# Reading a minibinder's interface with a DUF2096 protein

Our starting design was a 70-residue minibinder, set against a DUF2096 domain-containing protein from the Asgard group.

Target sequence: MIRALWLVTDMMWNYYAVWKALEELMGDLKERGIEIPADFLTKLKAVHGNINILKADPTYEDTMEQVEEQLNNLEGQLIYLAENSVSPEYADEWIAKIKEARESEPEIPRAKPFSPGVPRADYWIRLTIGDIIDRDELEKMTSEQGLSVKEEGPDTVVVHGERGRVKALVKEITLRTREKTKRT

Starting binder: SEKEEERELLFEQYLSFLDNVDSLLDQYEEGKISEEEFEEKKKYFKDLNEFFSYQFYKNFGLSIYFNFNF

Predicted structure:
């Protein structure tokens, strides 16, 4: 039931993990004294930029296809270089590492389950301010619900308060995310 | 498109998850489940919460984490 939900979403690539594995391969080749063509580094930076675009707006299907194509192409180029410069066995090891990265469960750097220093009795939600929910929208929603807001960074806030009101906020945020992603 | 259908499924599943958390908390408050059963289900829903936090980050670039630990 709920495990089936995980399987549906696990079919998608872990783009960041694949990108990280390619960065590590490039670094290991450099440590071995192998010269990396300058356009490979440019390609790695470009796909990293597109991964960050997807992080900000994952409903942009053209960017998703572009990221997958860029990662596949760069993987092919780096694996070819590794095979010819080191060995087929070395290349096979990295093919396996990249495959594992593609299928891995990613870490969520900003969704850590630690206490944000709010009253113990309060329920809370941590979220980013951005295009989905901007600061004015959040301020209106929290004021209407009687919730408190704590800043944790330039784009990260914690909203806290009574259980039912925090839950109502989470549902509203979810529905707004759904509506805004339909527009693209 | 298949990607739009997958996103709609994620939203429906998350809204259902929020309702299930509510139901769990209500059942506990009403005395319909034991402390041991409540703690076991809380662990399961904590795992789901982390899964949904990841899915919203991956699909929408939205970092969101709801703490329902009472």
């Amino acid at each position: 039931m709920i495990r089936a939900l995980w399987l549906v979403t696990d079919m998608m690539w872990n783009y960041y993990a694949v990108w990280k594995a390619l960065e590590e391969l490039m670094g290991d080749l450099k440590e071995r004294g192998i010269e990396i063509p300058a356009d490979f580094l440019t390609k790695l930076k470009a796909v990293h930029g597109n991964i960050n675009i997807l992080k900000a707006d994952p409903t942009y299907e053209d960017t998703m296809e572009q990221v997958e194509e860029q990662l596949n192409n760069l993987e092919g180029q780096l694996i070819y270089l590794a095979e010819n410069s080191v060995s087929p066995e070395y290349a096979d090891e990295w093919i396996a590492k990249i495959k594992e990265a593609r299928e891995s469960e990613p870490e969520i750097p900003r969704a850590k389950p630690f206490s944000p220093g709010v009253p113990r009795a309060d329920y809370w939600i941590r979220l980013t301010i951005g295009d989905i929910i901007d600061r004015d929208e959040l301020e209106k929603m929290t004021s209407e619900q009687g919730l408190s807001v704590k800043e944790e960074g330039p784009d990260t806030v914690v909203v806290h308060g009574e259980r039912g009101r925090v839950k109502a906020l989470v549902k509203e945020i979810t529905l707004r995310t759904r509506e805004k992603t339909k527009r693209t | 498109s298949e990607k739009e259908e997958e996103r709609e499924l994620l939203f429906e599943q998350y809204l259902s998850f929020l309702d299930n958390v509510d139901s769990l908390l209500d059942q506990y408050e009403e005395g319909k489940i034991s402390e041991e059963e409540f703690e076991e289900k809380k662990k399961y829903f904590k795992d789901l919460n982390e899964f949904f936090s990841y899915q919203f980050y991956k699909n929408f670039g939205l970092s969101i984490y709801f703490n329902f630990n009472f």

The binder's first helix lay along a target helix, with Phe11, Tyr14, Leu15 and Leu18 covering the target's Val170 and Thr174. Its acidic side chains paired with target Arg163, Lys167, Lys171 and Arg178. The second helix reached the target's N-terminal region and Thr177, while a short strand paired with target Trp124 to Thr128.

All structures and binding effects here were computed rather than measured, and could be mistaken. Each step mutated the current lead, the best design up to that point.

## 1. D19P and D22E

With D19P and D22E, the binder was predicted to bind far more loosely, and no reliable pose emerged. In the first helix, Asp19 had formed a salt bridge with target Lys171, and Asp22 with Arg163 and Lys167. Glutamate keeps the charge, whereas proline removes it and disrupts helices, so proline was the likelier culprit.

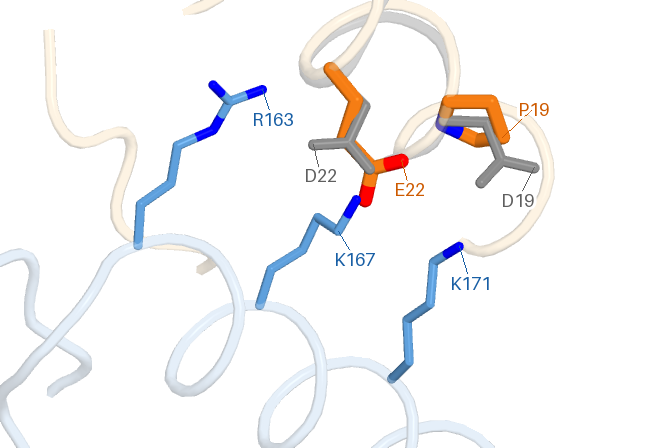
D19P and D22E laid onto the earlier pose, with old side chains gray, new ones orange, and target Arg163, Lys167 and Lys171 blue. The close-ups each come from a single predicted structure, whose polar contacts are dashed; the text goes by what most predictions agree on, which may be fewer bonds.

## 2. E8W and L62Q

The E8W, L62Q variant came out as affinity-lowering in the prediction. Binder Glu8 had paired with target Arg178, and loop residue Leu62 had grazed Ile132 and Ile173. Losing a charge pair or putting a polar group beside those isoleucines could have hurt, but the new pose was too uncertain to tell.

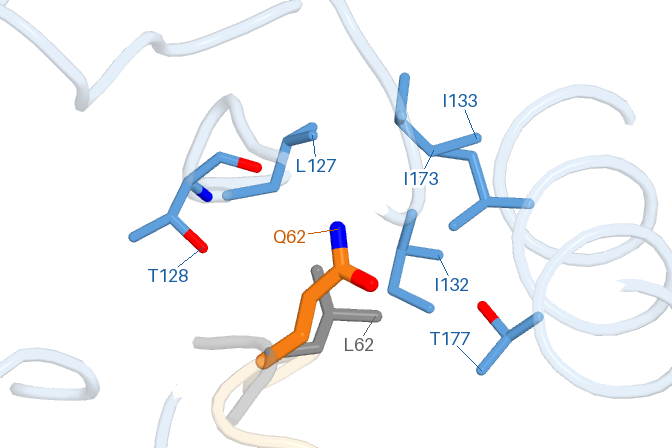
L62Q laid onto the earlier pose, near target Ile132, Ile173 and Thr177.

## 3. E12K and Y14F

Introducing E12K and Y14F left predicted binding about the same. Binder position 12 lost only a faint contact with target Arg178. Although the pose shifted, Phe14 covered target Val170 and Thr174 as tyrosine had, suggesting the hydroxyl was dispensable. Neither mutation was kept here.

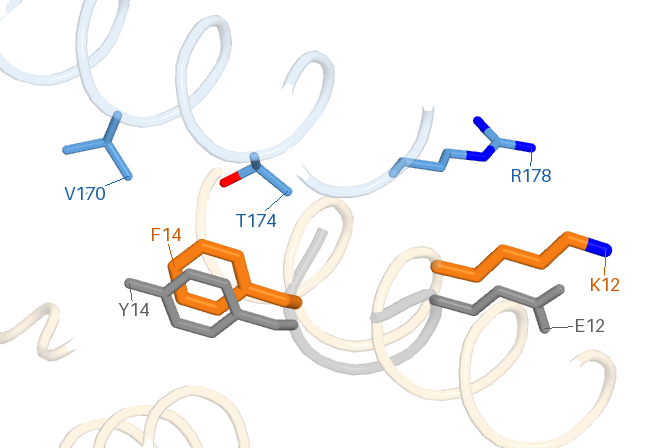
Y14F and E12K with target Val170, Thr174 and Arg178.

## 4. L18S and F66T

Carrying L18S and F66T, the binder was expected to bind far worse and could not be placed with confidence. Leu18, from its helix, and Phe66, from its strand, had converged on target Val170. Two small polar replacements probably stripped that hydrophobic patch of its cover.

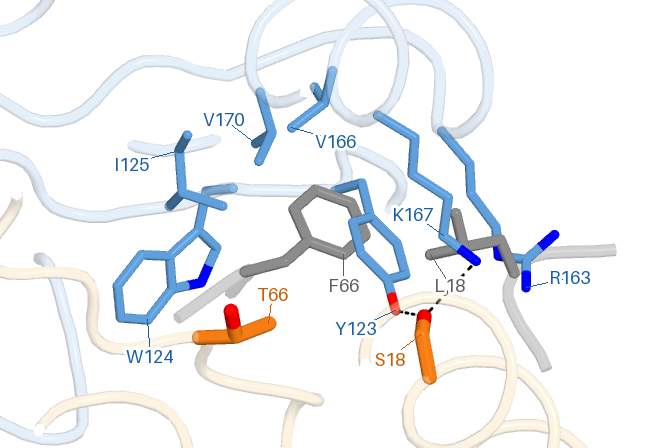
L18S and F66T near target Val166, Lys167 and Val170.

## 5. S1V and F68N

For S1V with F68N, the prediction was looser binding, without a dependable pose. Binder Ser1 had made no lasting contact, and Phe68 had only brushed target Tyr123. Those contacts explained little, though the aromatic ring may have supported the binder's own fold.

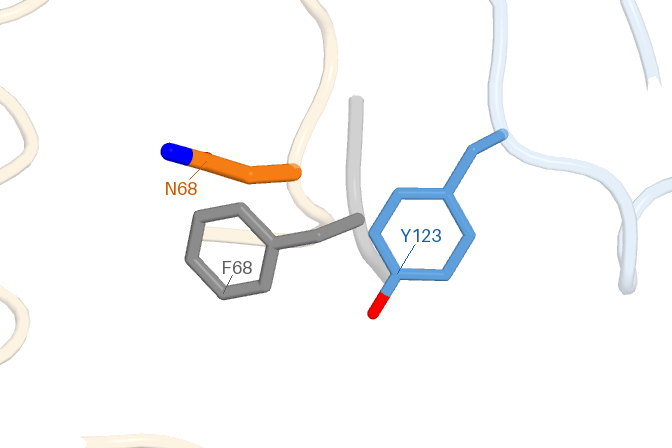
F68N beside target Tyr123.

## 6. S1T and F60W

The S1T, F60W variant was modelled as affinity-preserving. The binder's first residue stayed clear of the target, while Trp60, ending the second helix, rested on target Thr177 and Thr181 just as phenylalanine had. There seemed to be room for a larger ring, but no reward, so the starting design remained the current lead.

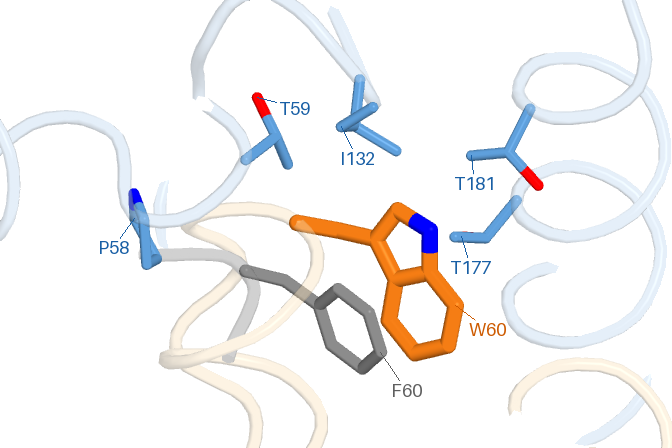
F60W with target Ile132, Thr177 and Thr181.

## 7. Y14F and L18I

Introducing Y14F and L18I raised predicted binding. Binder Phe14 preserved the contacts with target Val170 and Thr174. Leu18 had packed against Val170 alone, but Ile18 also reached Lys167 and Lys171, whose long carbon stems offer nonpolar surface. Since Y14F had been in a neutral pair earlier, isoleucine was the likelier contributor, though it was never tested alone. Both mutations were carried forward.

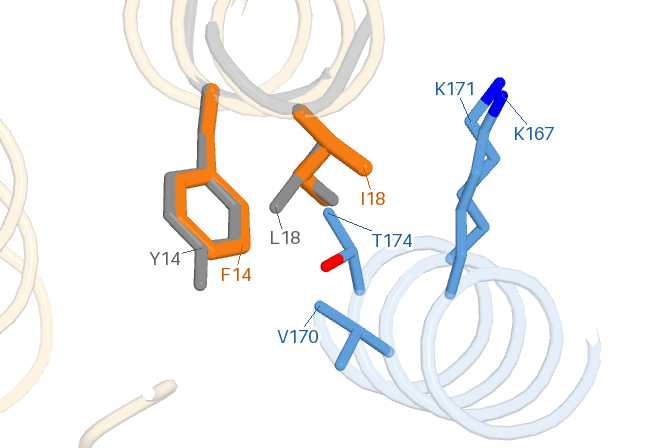
L18I and Y14F, with the old binder laid onto the new pose, by target Lys167, Val170, Lys171 and Thr174.

## 8. E40D and F68Y

Carrying E40D and F68Y, the binder was predicted to bind like the current lead. Its position 40 stayed off the interface. Phe68 had by now settled against target Tyr123, and Tyr68 touched it more lightly in a shifted pose. Keeping a ring may be why this pair fared better than the one containing F68N.

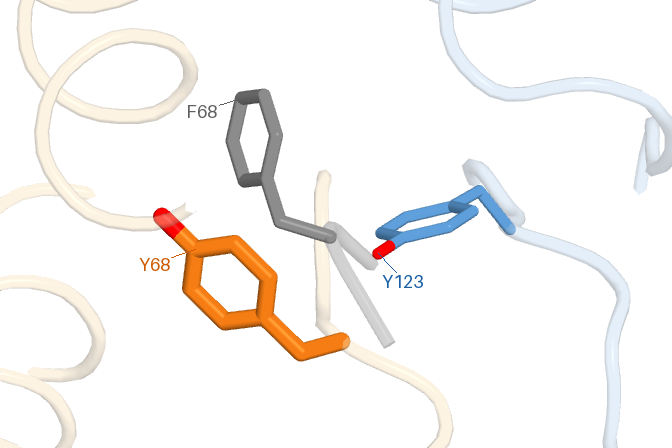
F68Y beside target Tyr123.

## 9. E6K and F51K

With E6K and F51K, computed binding was essentially unchanged. Neither binder position had a persistent contact in the current lead, Phe51 having lost its original ones. The pose moved and Lys51 met target Met12, with no evident net benefit.

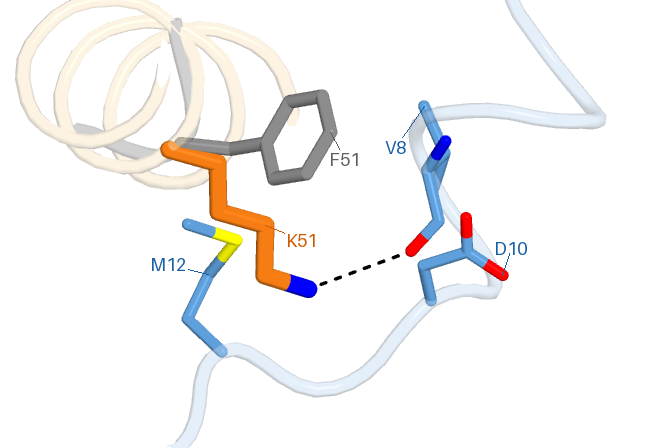
F51K, with the old binder laid onto the new pose, near target Val8, Asp10 and Met12.

## 10. D47S and F56V

The D47S, F56V variant was predicted to lower affinity. In the second helix, Asp47 had leaned on target Trp6, whereas Ser47 only skimmed Glu105. Val56 lost phenylalanine's light touch on target Thr174, and binder Phe60 slipped off Thr181. Removing a large ring may have unsettled this helix, but the two effects could not be separated.

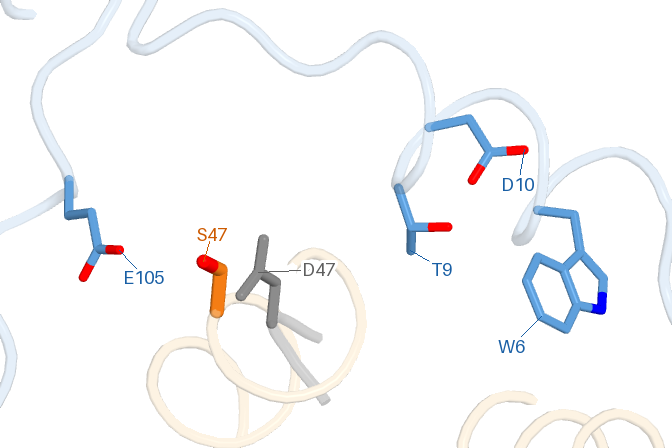
D47S with target Trp6, Thr9, Asp10 and Glu105.

## 11. E2R and L9M

Introducing E2R and L9M left modelled binding intact. Neither binder position had engaged the target steadily, and afterwards Met9 merely grazed target Leu5. These sites appeared peripheral, and the current lead stood.

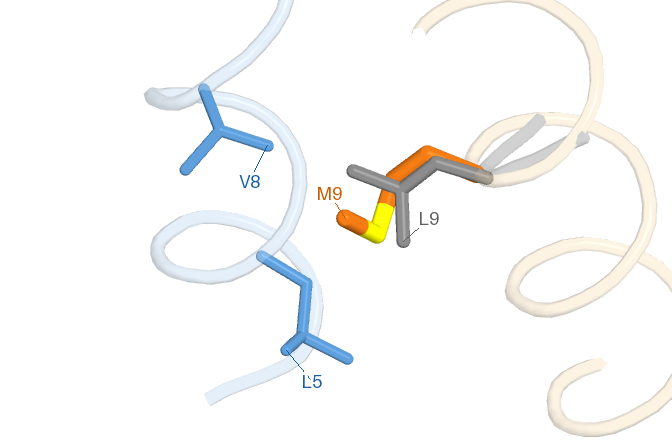
L9M, with the old binder laid onto the new pose, near target Leu5 and Val8.

## 12. K43D and F66L

Carrying K43D and F66L, the binder was expected to bind better. Its position 43 gave up a faint contact with target Trp6. Phe66 had packed against target Ile125, Val166 and Val170, while Leu66 only brushed Tyr123 to Ile125.

The mutated residues thus touched less, which did not explain the gain. The shifted pose may have helped: binder Phe56 settled on target Thr174, Ile64 moved to Leu127, and Asn67 hydrogen-bonded with Tyr123. This became the current lead.

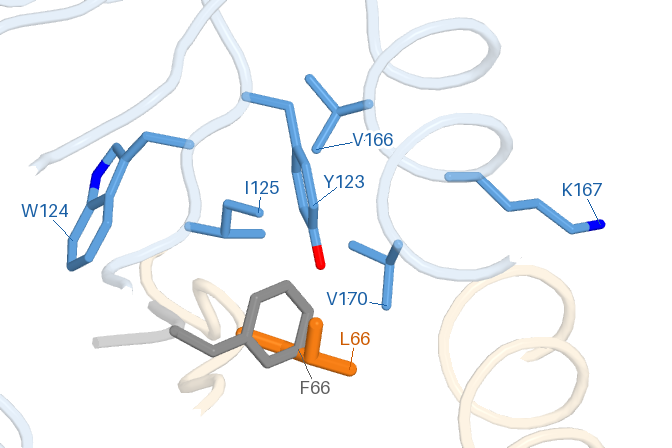
F66L among target Tyr123, Ile125, Val166 and Val170.

## 13. N69W and F70L

For N69W with F70L, predicted binding matched the current lead. In the binder's tail, Asn69 lost a hydrogen bond to the backbone of target Pro113, and position 70 let go of Tyr123, which Trp69 barely reached. Binder Ser63 and Leu66 gained contacts as others faded, perhaps balancing the losses.

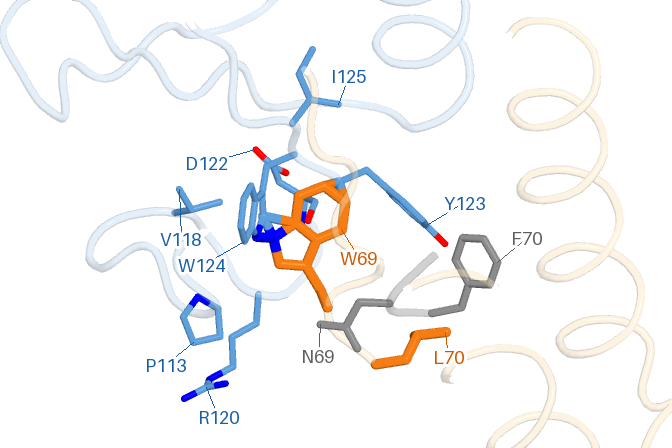
N69W and F70L near target Pro113, Asp122 and Tyr123.

## 14. D47V and L66F

The D47V, L66F variant was computed to be strongly affinity-enhancing, and became the current lead. Binder position 47 had no stable contact before or after. The restored Phe66 packed against target Ile125 and Val170, which leucine had covered poorly. Binder Leu15 also gained target Leu175, Phe60 gained Ile132, and Gly61 formed a backbone hydrogen bond with Gly130.

The ring alone could not account for this, because the lead from step 7 also had Phe66. Only K43D and D47V distinguished the two, suggesting an indirect effect through the second helix.

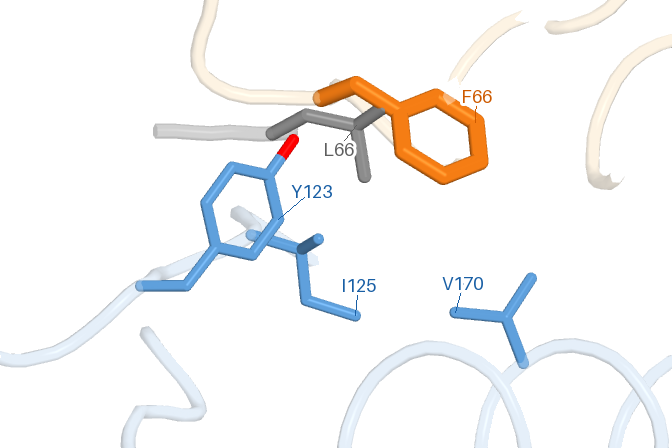
L66F with target Tyr123, Ile125 and Val170.

## 15. E6R and S16K

Introducing E6R and S16K made little difference to predicted binding. Both first-helix positions had been free of the target. Lys16 stayed free and Arg6 just reached target Ile53, so the added positive charge was probably too peripheral to matter.

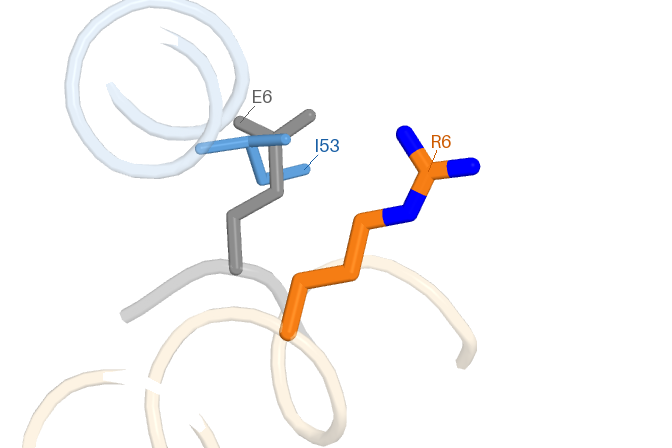
E6R, with the old binder laid onto the new pose, near target Ile53.

## 16. S63D and I64M

Carrying S63D and I64M in its strand, the binder was predicted to bind far worse. Asp63 kept the backbone pairing with target Thr128 but lost serine's additional hydrogen bond. Ile64 had packed against target Leu127 and Val170; Met64 left Val170 and added Ile125 and Ile173. The binder's new contacts from step 14 with Leu175, Ile132 and Gly130 disappeared. Both replacements suit strands less well, which may have disturbed the fit.

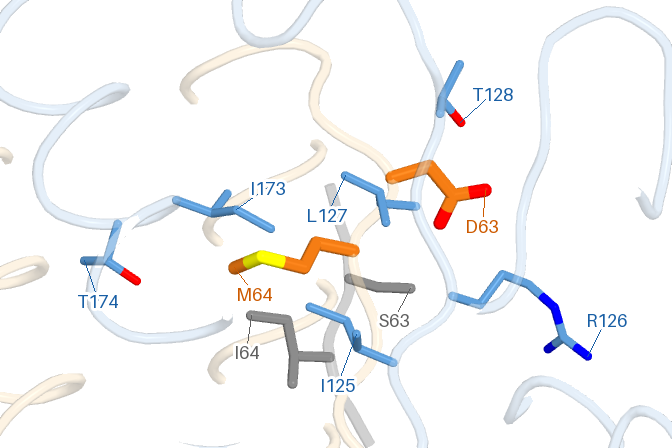
S63D and I64M, with the old binder laid onto the new pose, by target Ile125, Leu127, Thr128 and Ile173.

## 17. E8Q and L15K

With E8Q and L15K, the binder was expected to bind more loosely. Its salt bridge from position 8 to target Arg178 became a hydrogen bond. Leu15 had nestled against target Lys171, Thr174 and Leu175, but Lys15 held no contact, plausibly repelled by the basic surface. Either change could have contributed.

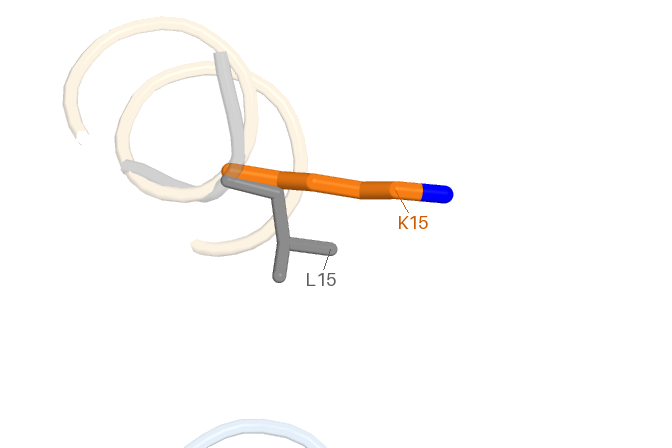
L15K, with the old binder laid onto the new pose.

## What this target wants

The best design came from step 14 and carried Y14F, L18I, K43D and D47V. It was predicted to bind far better than the start, with a confidently modelled interface.

Final binder: SEKEEERELLFEQFLSFIDNVDSLLDQYEEGKISEEEFEEKKDYFKVLNEFFSYQFYKNFGLSIYFNFNF

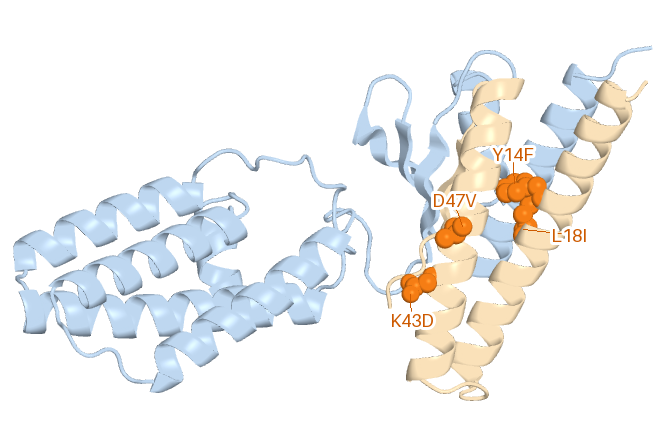
The final complex, with the target pale blue, the binder pale orange, and side chains that differ from the start as orange spheres.

The predictions favored hydrophobic cover over the target helix from Val170 to Thr181: aromatic rings at binder positions 11, 14, 56 and 60, leucine at 15 and isoleucine at 18. Around it, they favored acids, with binder Glu8 facing target Arg178, and Asp19, Asp22, Asp26 and Glu29 facing Lys171, Lys167 and Arg163.

They also favored a strand paired with target Trp124 to Thr128, with binder Ser63 hydrogen-bonding, Ile64 against Leu127 and Val170, and Phe66 against Ile125 and Val170, although leucine at 66 was accommodated.

The changes to avoid, all inferred from paired mutations, were proline in the first helix, polar or charged replacements at 15, 18, 62 and 66, loss of the acid at 8 or the rings at 56 and 68, and altering 63 and 64 together.